Biochemist: A phenylalanine lies exposed on a strand in the middle of this site. The target is a bacterial HicB-like antitoxin domain-containing protein, and the binder is an 89-residue minibinder.

Target: MKYLSFEIVIEKEPEDEGYFAYSPTLPGCFSNGKSIEETKRNIREAIKQHIESLRAHGENIPQNNRIVHVEELTFGIPE

Starting binder: MKELYIKQAEEILDALENNLDAFDKALDEFHETVIRTSKDRRLKETADGFYDVTKYMFGSYIEQGGDPDIGDFLRKQILRFINAIKMLR

Predicted structure:
Amino acid sequence: MKYLSFEIVIEKEPEDEGYFAYSPTLPGCFSNGKSIEETKRNIREAIKQHIESLRAHGENIPQNNRIVHVEELTFGIPE
Amino acid sequence: MKELYIKQAEEILDALENNLDAFDKALDEFHETVIRTSKDRRLKETADGFYDVTKYMFGSYIEQGGDPDIGDFLRKQILRFINAIKMLR
């Protein structure tokens, strides 16, 4: 059994009509959706298709071993 | 510029379906237009990744005589970008 991991980023600016997703692990792989849940499903499908295409043409699938930690820190400042 | 980006991306799709000789030019023009005119980092970075992957895969498409699986990949990639453009403001 071989397991592959791909990072995803989901973004939405206030003026956007939906969410945008991409994979830093897999350049050129992106998707979008109307909700975070829909976008997660859509980027999963995009990654799957991307992997299938790379494998079918004998390309290596990009992977990295980095550890990812993302955190929000909140600070109060005088006005 | 959103309408222009969509129109140019649709021209790439039309080239894939109806005029393969026009594909590379349509792709190059779309990429250059987005990079030159967009102020959206996400669009510009996506356009770079899209260009690299699509250009490589189109070369493979031609080399393999129009492999249907590659054609399907290319079509879905272009449609995904059109949808992304429609959602980003």

How do they meet?

Structural biologist: All structures and binding effects here are computed, with no experimental measurement behind them. That phenylalanine is the target's F30. With F20, it forms an aromatic patch between an acidic loop, which includes D16, and a helix bearing H50 and H57. The binder lays its third and fourth helices across this surface.

Biochemist: In the first round, what does R42→P do to affinity?

Structural biologist: It sharply reduces predicted affinity. R42, in the binder's third helix, forms a salt bridge with target D16 and rests against E11, E13 and F20. With proline, no reliable bound arrangement emerges, plausibly because it both removes the charge and disrupts the helix. Arginine stays.

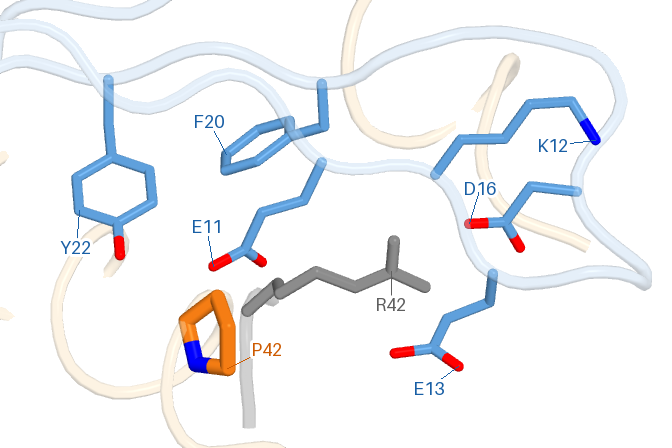
R42→P, with the old side chain gray, the new one orange, and target residues including E11, E13, D16 and F20 blue. Only one of the repeated predictions is pictured each time, with dashes for its possible hydrogen bonds; the text goes by what most predictions agree on, which may be fewer bonds.

Biochemist: Does R80→P make the binder stick better?

Structural biologist: No, predicted binding is far worse. From the fourth helix, R80 lies against target F30 and A46 and hydrogen-bonds to Q49, while its backbone bonds to N32. The proline variant cannot be placed with confidence. Lacking a backbone NH, proline probably distorts this helix, and it is dropped.

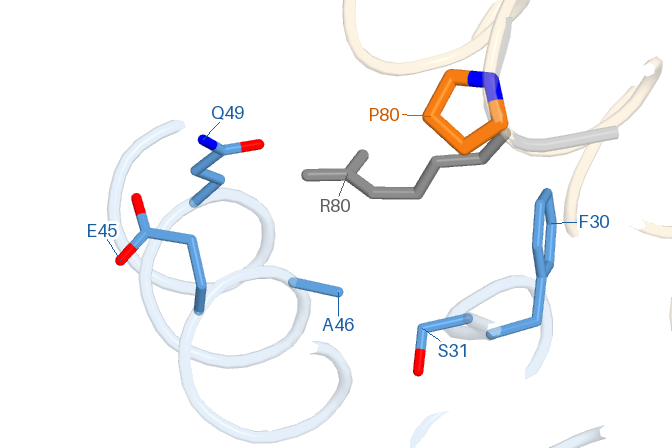
R80→P beside target F30, A46 and Q49.

Biochemist: If the design acquires Q64→Y, which way does binding move?

Structural biologist: Probably nowhere; the prediction is flat. Q64, in the third helix, only grazes target H57, whereas tyrosine settles against it. That peripheral contact seems to add little, so glutamine remains.

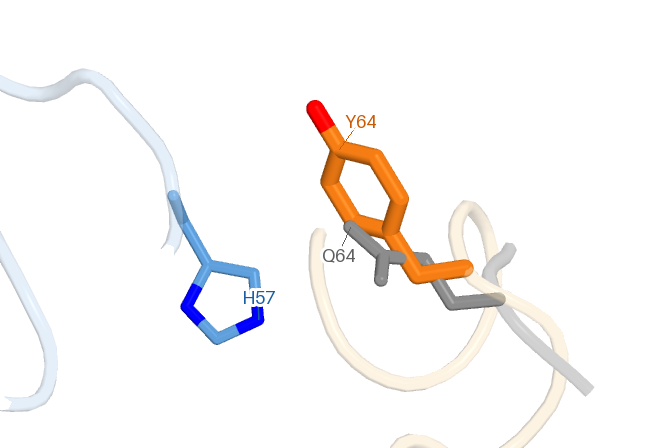
Q64→Y beside target H57.

Biochemist: Is S60→A + D69→V worth it?

Structural biologist: Probably, yes: a gain in binding is predicted. Neither original residue holds a steady contact. Now A60, in the third helix, meets target H57, and V69, in the fourth, meets E52 and A56. Binder Y56 also picks up H57 and M57 reaches S53, while I70 loses H57 and F73 loses Q49.

Small nonpolar groups may suit the target's helix, and removing an acid near E52 may help, but neither replacement can be credited alone. Both carry forward.

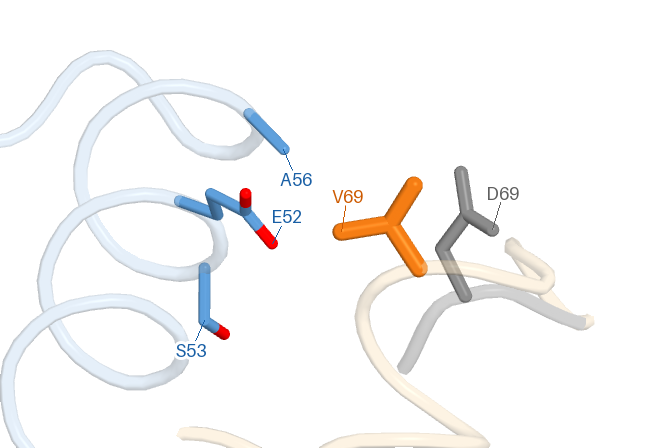
D69→V beside target E52, S53 and A56.

Biochemist: How does L88→V stack up against the best design so far?

Structural biologist: Roughly level in predicted binding. L88, in the binder's tail, touches target F20; the shorter valine merely brushes D16. Binder R42 gains contact with F20, which may compensate. Valine is not adopted.

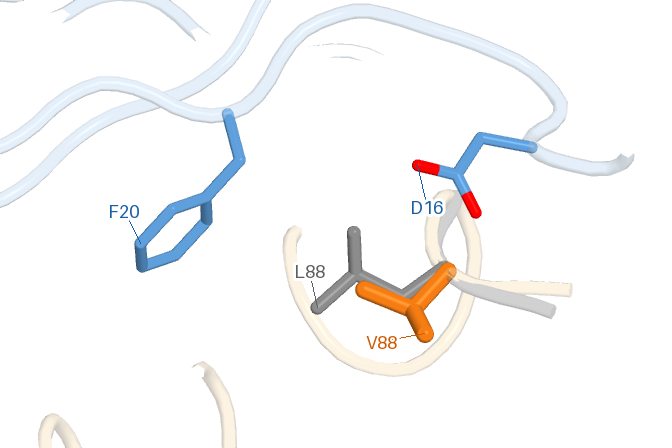
L88→V beside target D16 and F20.

Biochemist: What does R80→M do to affinity?

Structural biologist: It lowers computed affinity. Methionine still covers target F30 and A46, but gives up the S31 contact and the hydrogen bonds to Q49 and N32. A long nonpolar chain apparently does only part of arginine's job, so R80 stays.

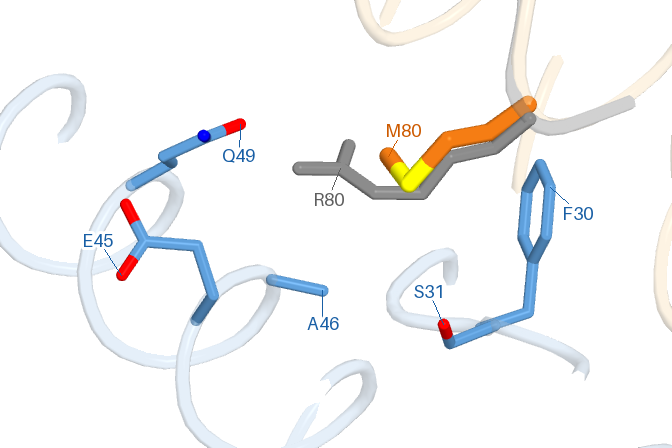
R80→M beside target F30, S31, A46 and Q49.

Biochemist: Does M87→D tighten binding?

Structural biologist: No, modelled binding stays about where it is. M87, ending the fourth helix, lies against target G18, N32 and G33 and shares a backbone hydrogen bond with E17. Aspartate keeps that bond and adds others to G18 and N32, plus a salt bridge to K34. The cost of stripping water from the charge may cancel those gains. Methionine is retained.

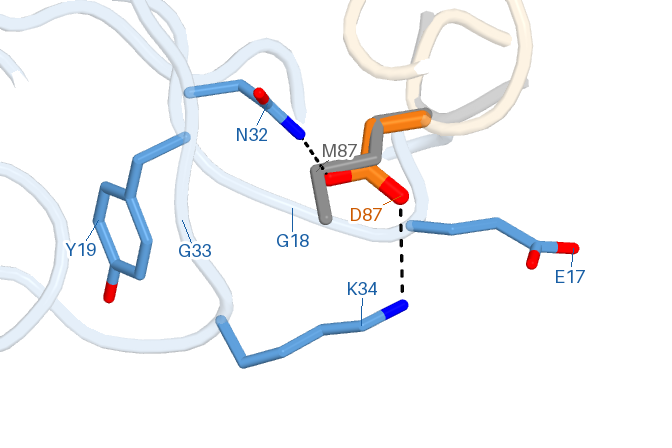
M87→D beside target E17, G18, N32 and K34.

Biochemist: Suppose the best design so far acquires L88→K. Where does binding go?

Structural biologist: Upward, the prediction says. The tail trades leucine's contact with target F20 for a salt bridge to D16. Binder R42 meanwhile leaves D16 and E13 to pair with E11, touch F20 and hydrogen-bond to Y22. Giving each positive side chain its own acidic partner may explain the gain. K88 is kept.

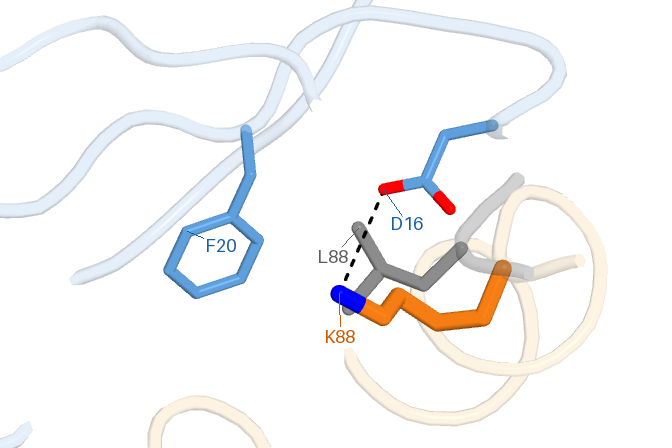
L88→K beside target D16 and F20.

Biochemist: Is Y56→S worth making?

Structural biologist: Not for binding; little change is expected. Y56, in the third helix, leans on target H57 and E59 and hydrogen-bonds to the latter. Serine makes no lasting contact, though binder M57 gains one with target L54. The tyrosine's contacts appear dispensable, but with no advantage to serine, Y56 stays.

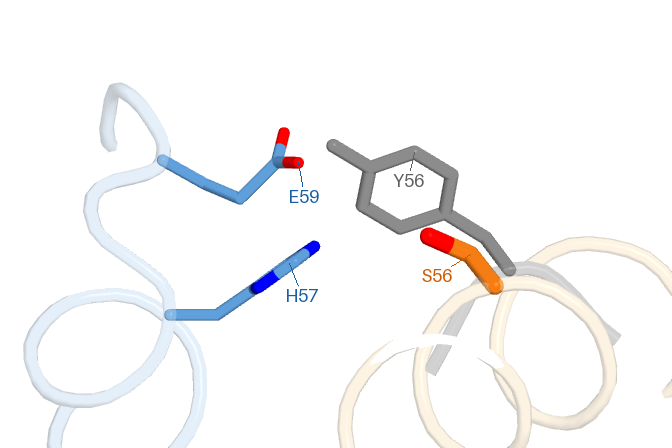
Y56→S beside target H57 and E59.

Biochemist: How does R80→V compare with the best design so far?

Structural biologist: Far behind it in predicted binding. Valine retains target F30 and the backbone bond to N32, but loses S31, A46 and Q49. It is probably too short to span them, and its branching suits helices poorly. It is set aside.

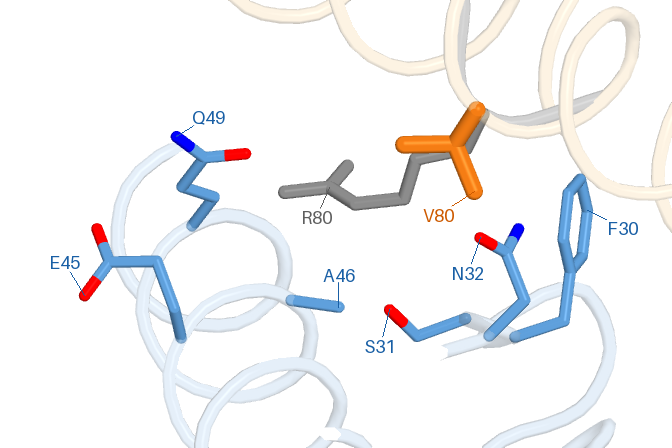
R80→V beside target F30, S31, N32, A46 and Q49.

Biochemist: What does A84→V do to affinity?

Structural biologist: It raises predicted affinity. A84, in the fourth helix, reaches only target F20, while valine touches F20, F30 and N32. Its two extra methyl groups seem to fill space over the aromatic patch, outweighing the hydrogen bonds that binder R80 and N83 lose to N32. V84 carries forward.

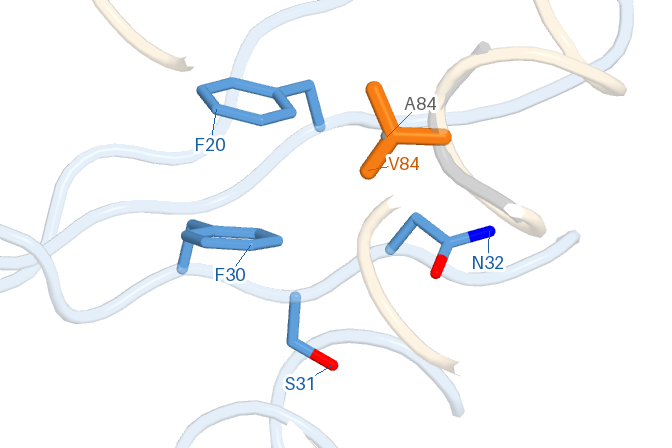
A84→V beside target F20, F30 and N32.

Biochemist: Does R80→D make the binder hold on better?

Structural biologist: No, binding is predicted to weaken. Aspartate touches only target F30, losing S31, A46 and the Q49 hydrogen bond, and binder M87 loses N32. Short reach is again a likely cause, though the contacts don't explain why the drop is milder than with valine. R80 remains.

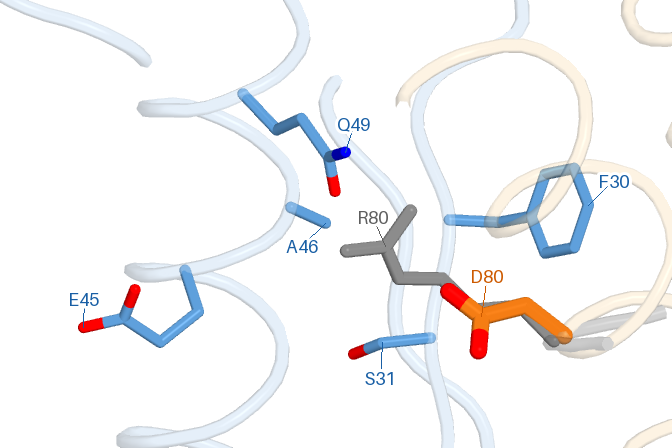
R80→D beside target F30, S31, A46 and Q49.

Biochemist: With D67→N, which direction would binding take?

Structural biologist: Most likely neither; it is computed as flat. D67 sits in the loop between the two contacting helices, with no stable hold on the target. Asparagine only skims target A56, so the charge here seems to matter little. Aspartate stays.

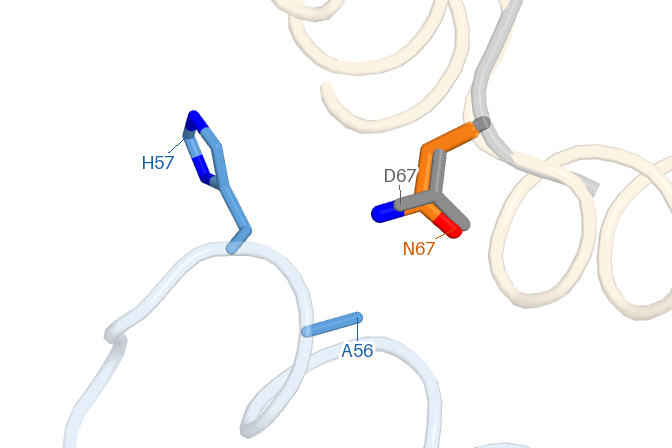
D67→N beside target A56 and H57.

Biochemist: And N83→S, is that worthwhile?

Structural biologist: Probably, yes; stronger binding is predicted. N83, in the fourth helix, scarcely reaches target N32 in the best design so far. Serine hydrogen-bonds to it through both backbone and side chain, perhaps because a smaller polar group fits better beside V84. Binder M87 also gains contact with target D16, although binder D40 comes close to that like charge. S83 is kept.

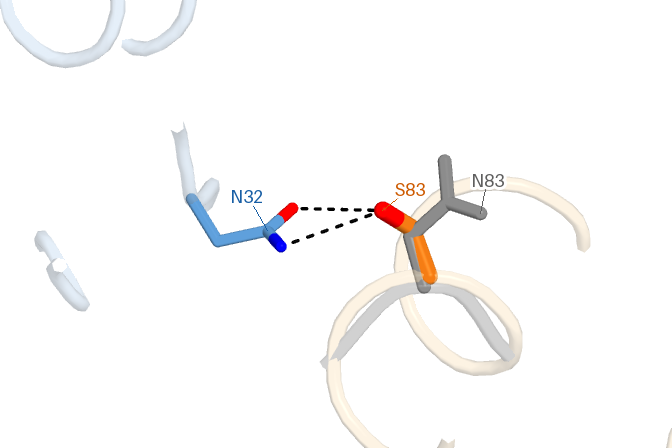
N83→S beside target N32.

Biochemist: With that serine in place, how does D67→N stack up?

Structural biologist: Roughly level again in predicted binding. In this round both aspartate and asparagine just graze target A56, and no other contacts change. The replacement is left out.

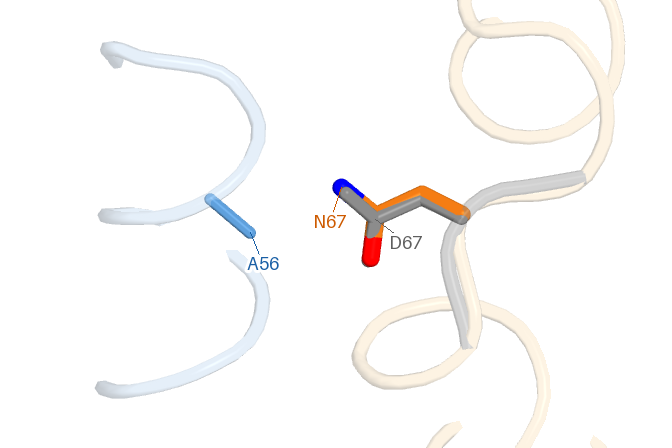
D67→N beside target A56.

Biochemist: What does Q77→M do to affinity?

Structural biologist: It reduces modelled affinity. Q77, in the fourth helix, hydrogen-bonds to the backbone of target G28. Methionine cannot supply that bond and rests on F30 instead. The extra nonpolar contact apparently fails to repay the loss, so glutamine stays.

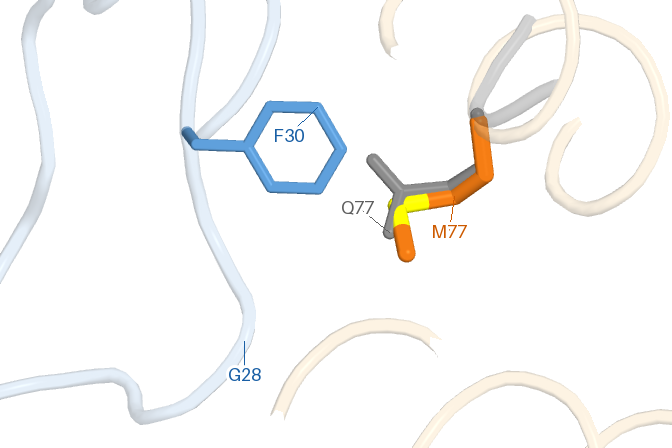
Q77→M beside target G28 and F30.

Biochemist: Which design ranks highest overall?

Structural biologist: The one carrying S60→A + D69→V + N83→S + A84→V + L88→K. Its predicted binding is far better than the start's, and its interface is modelled with confidence.

Final binder: MKELYIKQAEEILDALENNLDAFDKALDEFHETVIRTSKDRRLKETADGFYDVTKYMFGAYIEQGGDPVIGDFLRKQILRFISVIKMKR

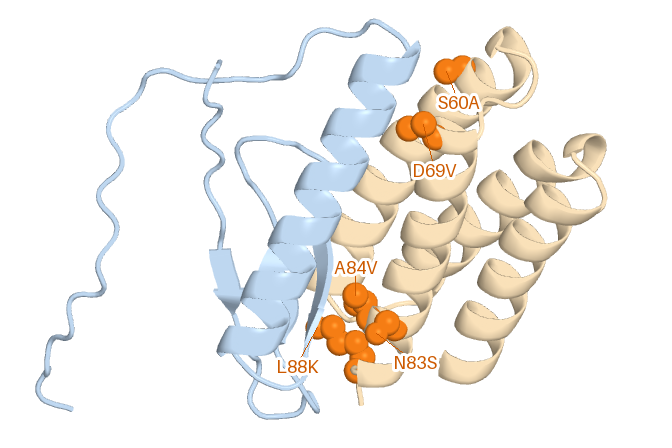
The whole final complex, with the target pale blue, the binder pale orange, and side chains that differ from the start as orange spheres.

Biochemist: So what does this target want from a binder?

Structural biologist: The predictions favor nonpolar cover over target F20 and F30, with valine preferred to alanine at binder position 84. Binder T46, F50 and F81 share that patch, though none is varied here. Around it, they favor well-placed polar groups: a long arginine at 80 reaching target Q49, glutamine at 77 for the G28 backbone, and a small serine at 83 for N32.

On the acidic flank, they favor positive side chains, with binder R42 facing E11 and K88 facing D16. Along the target's helix, they favor the small nonpolar pair A60 and V69, taken together.

They argue against proline at helical positions 42 and 80, shorter substitutes for R80, and trading Q77's hydrogen bond for nonpolar contact. The replacements tried at binder positions 56, 64, 67 and 87 leave predicted binding about level, so an added contact alone is no assurance of a gain.